The target was a DUF1353 domain-containing protein from Alteromonadales. Its site was a mostly helical surface, with a cluster of aromatic side chains at one end and leucines among lysines and an arginine at the other.

Target sequence: MKSKIHITYDENSRLFVLTKPFVTPELTLPIGMKSDGFSSPWFTRWYVSRVDTGWAAAWVHDHCYQNAIKTKAWADLLFYKNLRRCKVKKLKARHMYLGVKYFGKGKY

The starting design was a 74-residue minibinder: LNIVITEEPLGKDEGDDDDDDNRPRRVTIQLQDDNGNVLYEAEIYVDKNTTDEEIDAAFARVFLKIKELIKLYQ

Predicted starting complex, target first:
């Protein structure tokens, strides 16, 4: 995914907010979508801060979790696929995926 | 509680293969309390011969153990 994600920080809600739709092959994230940037602050904070292009994968995954898109398993596998599209190295993408598989909780 | 995962390459050869994705790697996984004390640690070794299935199994064993420990410490 070579497209840049466009966000701003909303001081009132203390969340990041999409300022433009973010289009991917499987999903389009709507303008105004809110996220804290990480589904699991104690886990994903350690990895996402080192991979600035991996933010897009996290936003798509958070969209799935917020809206119960398809299944949790589908969303978690999509996370891996999007991390690889973002050029996250295979081993790192793999254990980030496994992290959400075993520790992630969505509205499913 | 915090899960801390670090990855480091192993066995740097004198050759010209520094960019080779085939280099062995050590992944260290720690469960820490809020003060940074290590409550549990595991290491997973990955090299060019390690399959995706073997990686998944190794991480699964560690992550399931951590899930048990989190329940104990909460």
């Amino acid at each position: 995914m070579k497209s840049k994600i466009h966000i701003t920080y909303d001081e009132n809600s203390r969340l990041f907010v999409l300022t433009k739709p973010f289009v991917t092959p499987e999903l389009t994230l709507p303008i105004g979508m809110k996220s804290d940037g990480f589904s699991s602050p104690w886990f994903t904070r350690w990895y996402v801060s080192r991979v600035d292009t991996g933010w897009a994968a996290a936003w798509v995954h958070d969209h799935c979790y917020q809206n119960a898109i398809k299944t949790k398993a589908w969303a978690d596998l999509l996370f891996y696929k999007n991390l690889r599209r973002c050029k996250v190295k295979k081993l790192k993408a793999r254990h980030m995926y496994l992290g959400v598989k075993y520790f992630g909780k969505g509205k499913y | 509680l915090n899960i801390v995962i670090t990855e480091e390459p192993l066995g740097k050869d004198e050759g010209d293969d520094d960019d080779d994705d085939n280099r062995p790697r050590r992944v260290t996984i720690q469960l820490q309390d809020d003060n940074g004390n290590v409550l549990y640690e595991a290491e997973i070794y990955v090299d060019k011969n390690t399959t995706d299935e073997e990686i998944d199994a190794a991480f699964a064993r560690v992550f399931l153990k951590i899930k048990e420990l989190i329940k104990l410490y909460q």

The binder faced the site with one helix and parts of three strands. Each variant was compared with the parent, the best design up to that point. All structures and outcomes here were computed predictions, and none was tested experimentally.

## Positions 63 and 64

The first variant changed the binder's phenylalanine 63 to methionine and leucine 64 to alanine. Both sat in the helix and touched target Tyr102, with Phe63 also reaching Leu98 and Phe103. It ranked far worse and had no reliable pose. Loss of hydrophobic packing was a likely cause, though neither edit could be singled out.

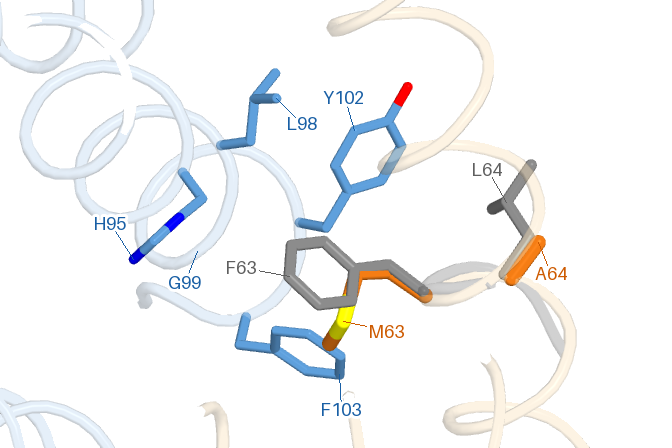
Phenylalanine 63 to methionine and leucine 64 to alanine on the parent's pose, with old side chains gray, new ones orange and target residues, including Leu98, Tyr102 and Phe103, blue. Only one of the repeated predictions is pictured each time, with dashes for its possible hydrogen bonds; some don't hold up in repeat predictions, and the text doesn't count them.

## Isoleucine at 63

Phenylalanine 63 to isoleucine replaced only the ring that lay against target Leu98, Tyr102 and Phe103. This too ranked far worse, with no dependable placement. A shorter, branched side chain probably could not cover the same surface.

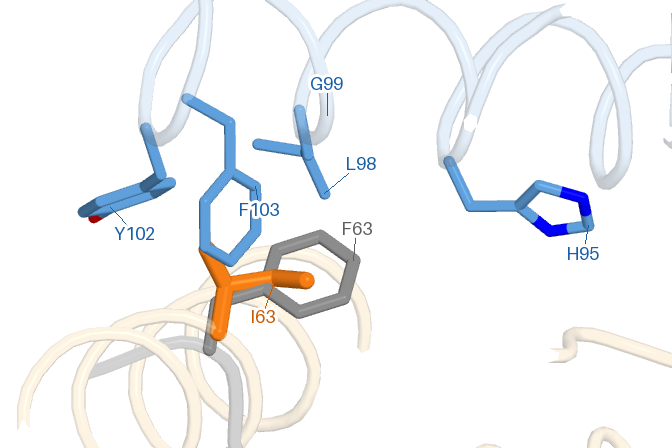
Phenylalanine 63 to isoleucine on the parent's pose, beside target Leu98, Tyr102 and Phe103.

## Positions 56 and 59

Aspartate 56 to glutamate came with phenylalanine 59 to arginine, both in the helix. Asp56 had formed a salt bridge with target Arg94 and touched Leu98, while Phe59 had rested on target His95 and Leu98. The variant ranked worse. It took a different pose, with Glu56 grazing target Ser49 and Arg59 contacting target Phe38 and Val51 and hydrogen bonding to the Phe38 backbone. Arginine may have been a poor match for the original hydrophobic patch and its positive surroundings.

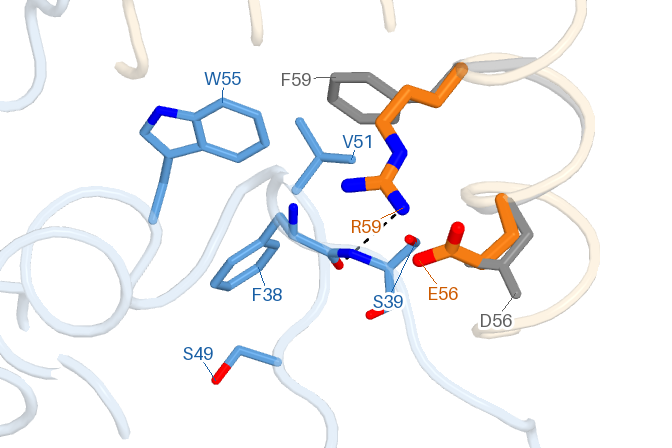
Aspartate 56 to glutamate and phenylalanine 59 to arginine in the new pose, near target Phe38, Ser49 and Val51.

## Positions 21 and 60

Next came aspartate 21 to glutamine, in a loop without lasting target contact, and alanine 60 to valine, where the helix met target Tyr102. The pair ranked far worse, leaving the pose uncertain. Valine's branching may have crowded the tyrosine or strained the helix, but the loop edit could also have contributed.

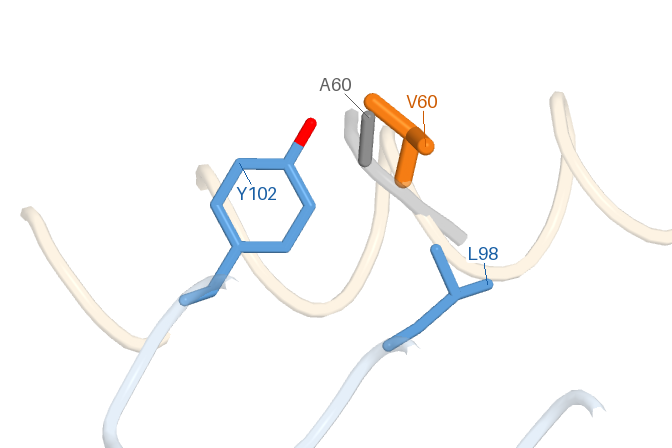
Alanine 60 to valine, beside target Leu98 and Tyr102.

## Methionine at 3

In the first strand, isoleucine 3 to methionine altered a contact with target Trp42 and Phe103. The variant ranked better and became the parent. Met3 kept both partners, and binder Leu1, Leu31 and Ile70 now also met Trp42. The longer, flexible side chain plausibly let the binder settle more closely around that ring.

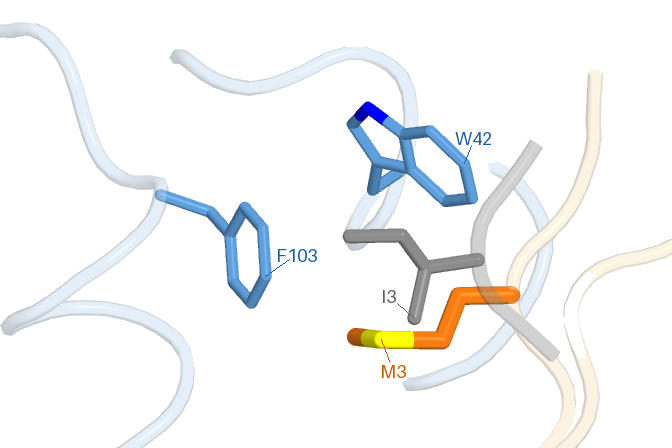
Isoleucine 3 to methionine, with target Trp42 and Phe103.

## Positions 25 and 60

Arginine 25 to glutamine, in the second strand, was combined with alanine 60 to glycine. The old residues had touched target Leu91 and Tyr102, respectively. The result ranked far worse and could not be placed reliably. Shortening both side chains may have removed support, but their effects were not separable.

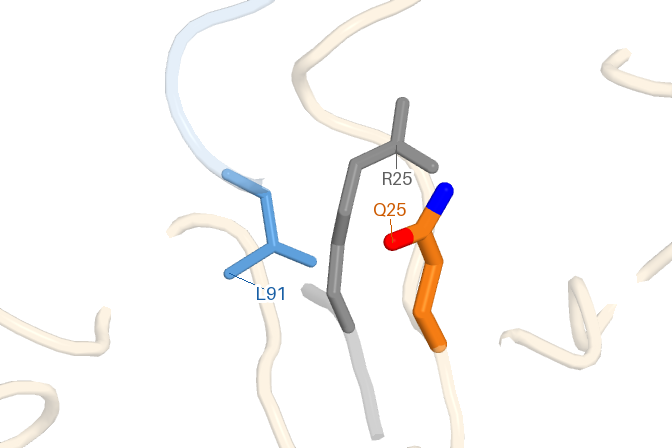
Arginine 25 to glutamine, beside target Leu91.

## Positions 18 and 59

This variant changed aspartate 18 to valine and phenylalanine 59 to leucine. Asp18, in a loop, had no consistent partner, whereas Phe59 lay on target His95 and Leu98. It ranked far worse, and no clear pose emerged. Leucine perhaps lacked the flat face needed against the histidine, although the loop edit clouded that reading.

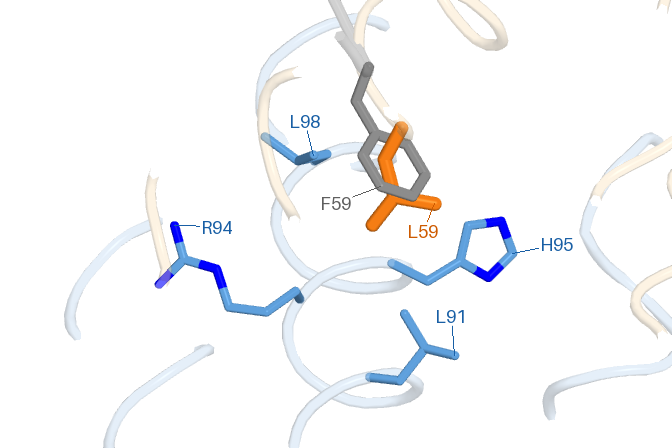
Phenylalanine 59 to leucine, near target Leu91, Arg94, His95 and Leu98.

## Positions 7 and 66

Glutamate 7 to valine accompanied isoleucine 66 to tryptophan. From the first strand, Glu7 had touched target Leu91 and hydrogen bonded to His95; from the helix, Ile66 had met target Phe103. Ranking far worse, the variant had no trustworthy pose. Valine's inability to make that hydrogen bond, tryptophan's bulk or both could have been responsible.

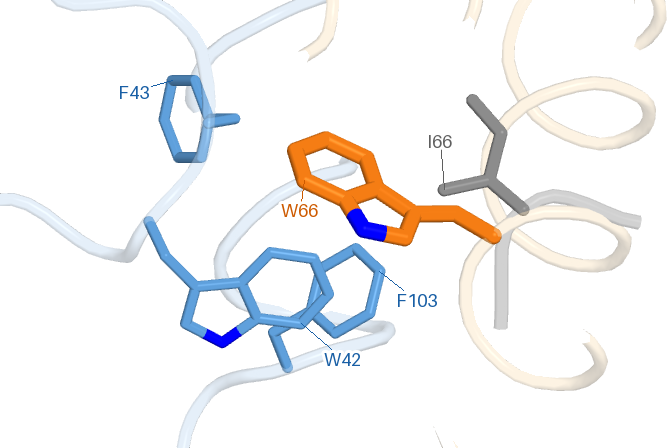
Isoleucine 66 to tryptophan, among target Trp42, Phe43 and Phe103.

## Positions 60 and 68

Alanine 60 to glycine returned, now with glutamate 68 to lysine. Ala60 had contacted target Tyr102, while Glu68, farther along the helix, had no regular partner. This combination ranked better, and both edits were carried forward. Gly60 only brushed Tyr102, Lys68 made no lasting contact, and binder Leu31 left target Trp42, so the contacts did not explain the gain. Glycine's acceptance here cast suspicion on the earlier glutamine at 25.

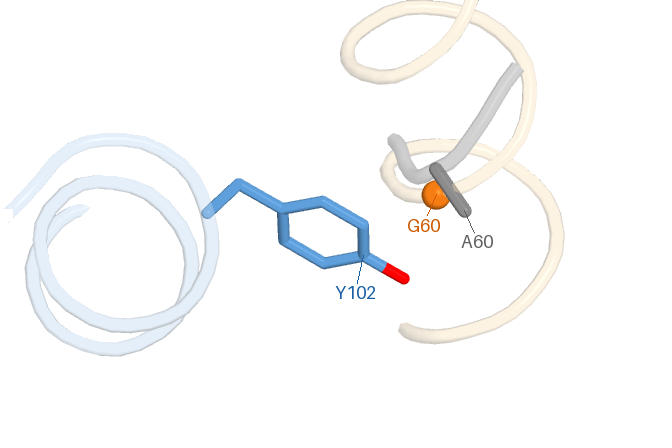
Alanine 60 to glycine, beside target Tyr102.

## Tryptophan at 63

Phenylalanine 63 to tryptophan enlarged the ring facing target Leu98, Tyr102 and Phe103. The variant ranked far worse, without a credible placement. Together with the isoleucine and methionine results, this suggested a pocket fitted to phenylalanine's size and shape.

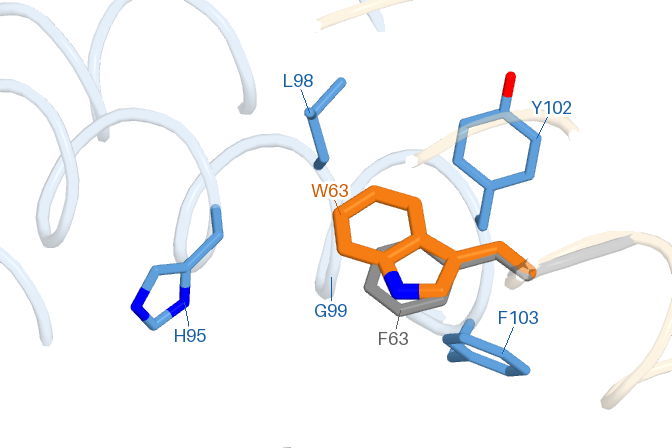
Phenylalanine 63 to tryptophan on the parent's pose, with target Leu98, Gly99, Tyr102 and Phe103.

## Alanine at 3

Methionine 3 to alanine shortened a side chain that by then reached target Trp42, Phe43 and Phe103. It ranked worse. Ala3 retained only Trp42, and binder Ile70 lost its contact with that ring. Reach into the aromatic cluster therefore seemed to matter.

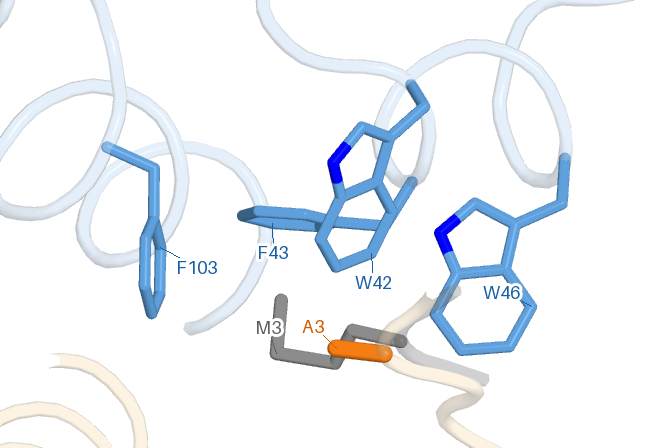
Methionine 3 to alanine, with target Trp42, Phe43, Trp46 and Phe103.

## Tyrosine at 52

Aspartate 52 to tyrosine replaced a helix residue that formed a salt bridge with target Lys90 and lay against Arg94. The variant ranked far worse, and its pose was unresolved. A small acid probably suited these two positive side chains much better than a bulky neutral ring.

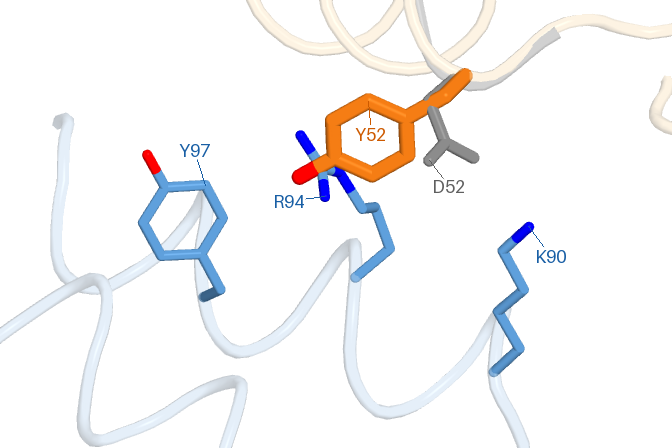
Aspartate 52 to tyrosine on the parent's pose, near target Lys90, Arg94 and Tyr97.

## Tyrosine at 18

Aspartate 18 to tyrosine edited the loop where, in this parent, the backbone hydrogen bonded to target Lys89. The variant ranked about the same and was not kept. Tyr18 had no stable contact, and binder Asp52 no longer leaned on target Arg94. Neither lost interaction appeared essential.

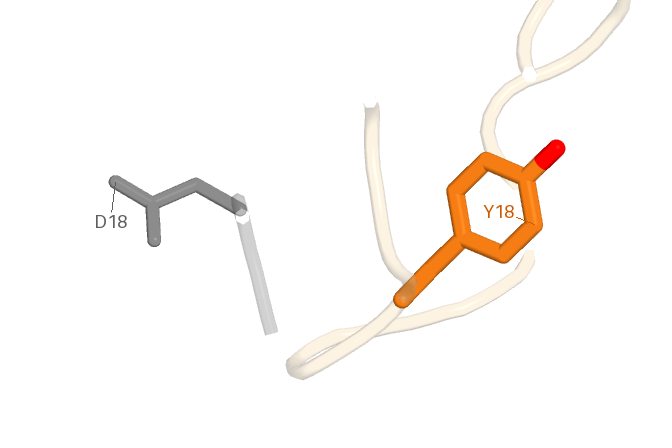
Aspartate 18 to tyrosine in the variant's pose, with no target residue close enough to draw.

## Positions 18 and 59 again

Aspartate 18 to tyrosine was then paired with phenylalanine 59 to isoleucine, changing the residues at target Lys89 and at His95 and Leu98, respectively. This ranked far worse. Tyr18 again lacked a partner, Ile59 still touched His95 and Leu98, and binder Val27 gained contacts with target Leu91 and His95. Because the tyrosine alone had been neutral, the loss pointed to position 59. Isoleucine apparently reached the same neighbors without reproducing the fit of a ring.

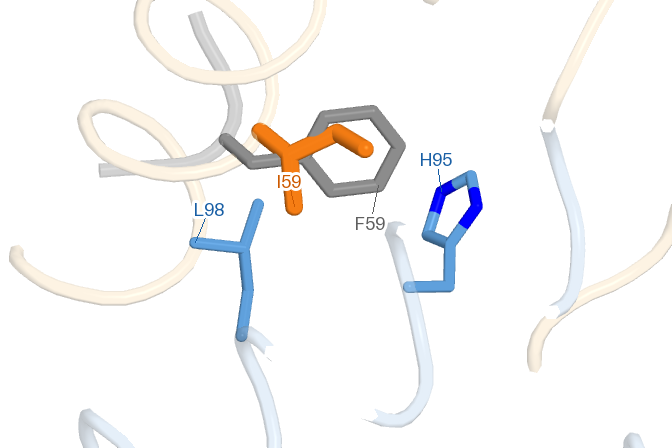
Phenylalanine 59 to isoleucine, against target His95 and Leu98.

## Positions 1 and 4

Leucine 1 to methionine came with valine 4 to lysine. The terminal Leu1 had only grazed target Trp42, and Val4, in the first strand, had no persistent contact. The variant ranked better, making it the new parent. Met1 touched Trp42 just as lightly and Lys4 found no partner, leaving the improvement unexplained by contacts.

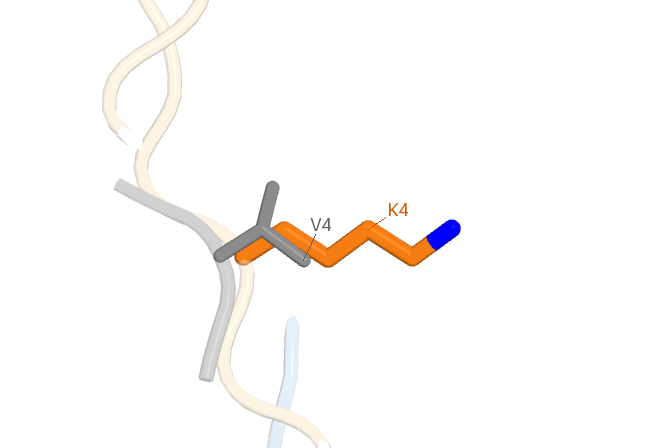
Valine 4 to lysine, with no target residue near enough to show.

## Positions 18 and 25

Aspartate 18 to glutamate and arginine 25 to lysine each preserved a charge. Asp18 had lightly touched target Lys89, and Arg25 had lain against target Leu91. The ranking was essentially unchanged, so the parent stayed. Glu18 had no regular contact, Lys25 kept Leu91, and binder Glu7 gained packing against target Lys92 and a hydrogen bond to its backbone. Lysine's long, positive side chain seemed an adequate substitute for arginine.

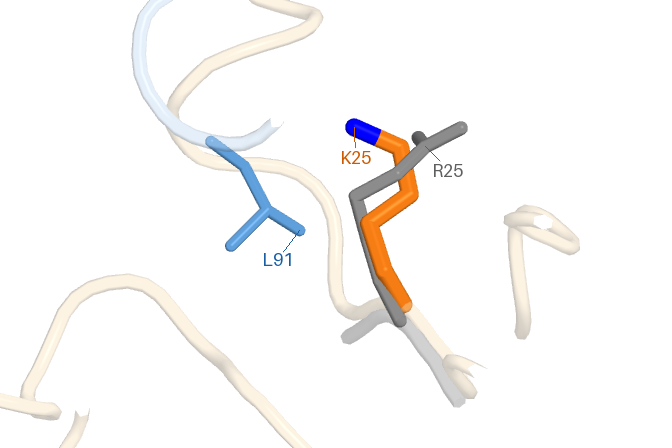
Arginine 25 to lysine, beside target Leu91.

## Positions 5 and 67

This variant changed isoleucine 5 to tyrosine in the first strand and lysine 67 to tyrosine in the helix. Ile5 had contacted target Trp46; Lys67 had lain along target Tyr102 and Phe103, hydrogen bonding to the Tyr102 backbone. It ranked far worse, and the pose shifted. Tyr5 met target Lys92 and His95, with a hydrogen bond to the Lys92 backbone, while Tyr67 kept only Phe103. Other contacts formed around target Leu91 and His95, but binder Met3 and Ile66 lost Phe103, and binder Leu64 lost Tyr102. The new contacts presumably could not make up for those surrendered at the aromatic end.

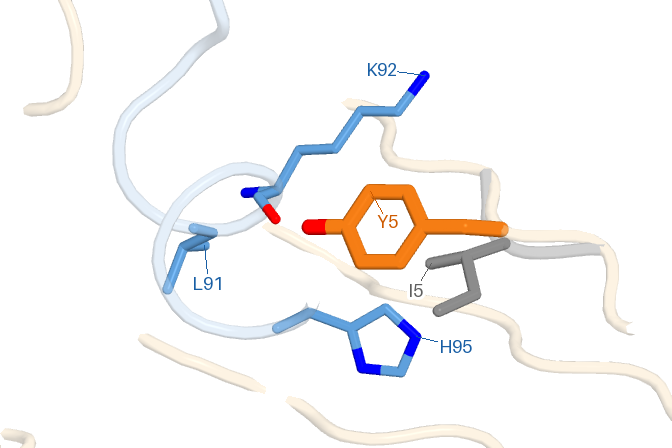
Isoleucine 5 to tyrosine in the new pose, near target Leu91, Lys92 and His95.

## Positions 25 and 64

Arginine 25 to leucine and leucine 64 to tryptophan replaced residues touching target Leu91 and Tyr102, respectively. The pair ranked worse. Leu25 still met Leu91, but Trp64 only skimmed Tyr102. Binder Ile55 gained Leu91 as binder Glu7 lost it, and Met3 lost target Trp46. Poorer packing at 64 or the missing charge at 25 could have accounted for the decline.

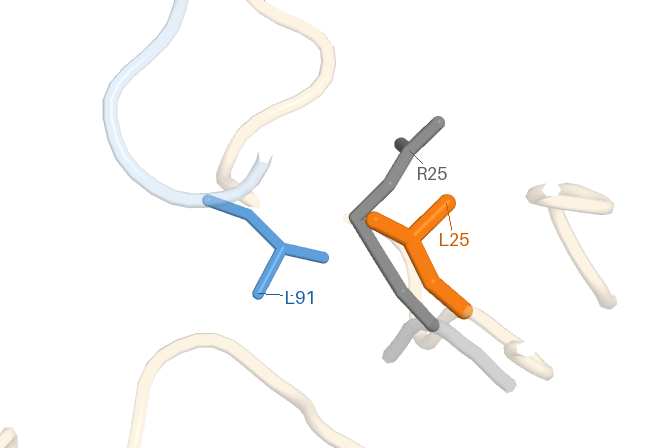
Arginine 25 to leucine, beside target Leu91.

## The resulting design

The best design overall was: MNMKITEEPLGKDEGDDDDDDNRPRRVTIQLQDDNGNVLYEAEIYVDKNTTDEEIDAAFGRVFLKIKKLIKLYQ

It ranked far better than the start and had a confidently predicted interface. It carried leucine 1 to methionine, isoleucine 3 to methionine, valine 4 to lysine, alanine 60 to glycine and glutamate 68 to lysine. Of these, only the edit at 3 was tested alone.

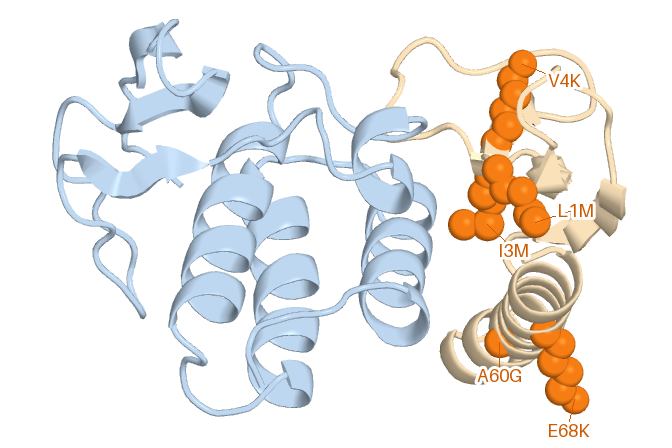
The whole final complex, with the target pale blue, the binder pale orange and side chains that differ from the start as orange spheres.

The predictions favored a binder built around two helix phenylalanines: Phe59 against target His95 and Leu98, and Phe63 against target Leu98, Gly99, Tyr102 and Phe103. They preferred a long, flexible methionine at 3 to reach target Trp42, Trp46 and Phe103, and a small acid at 52 opposite target Lys90.

With less certainty, since the edits came in pairs, they favored a long, positive side chain at 25 over target Leu91, a very small residue at 60, and retention of the binder's Ile5, Glu7, Asp56, Leu64, Ile66 and Lys67. They disfavored aliphatic replacements for either phenylalanine, a larger ring at 63, a truncated side chain at 3, and bulky aromatics introduced at established side-chain contacts.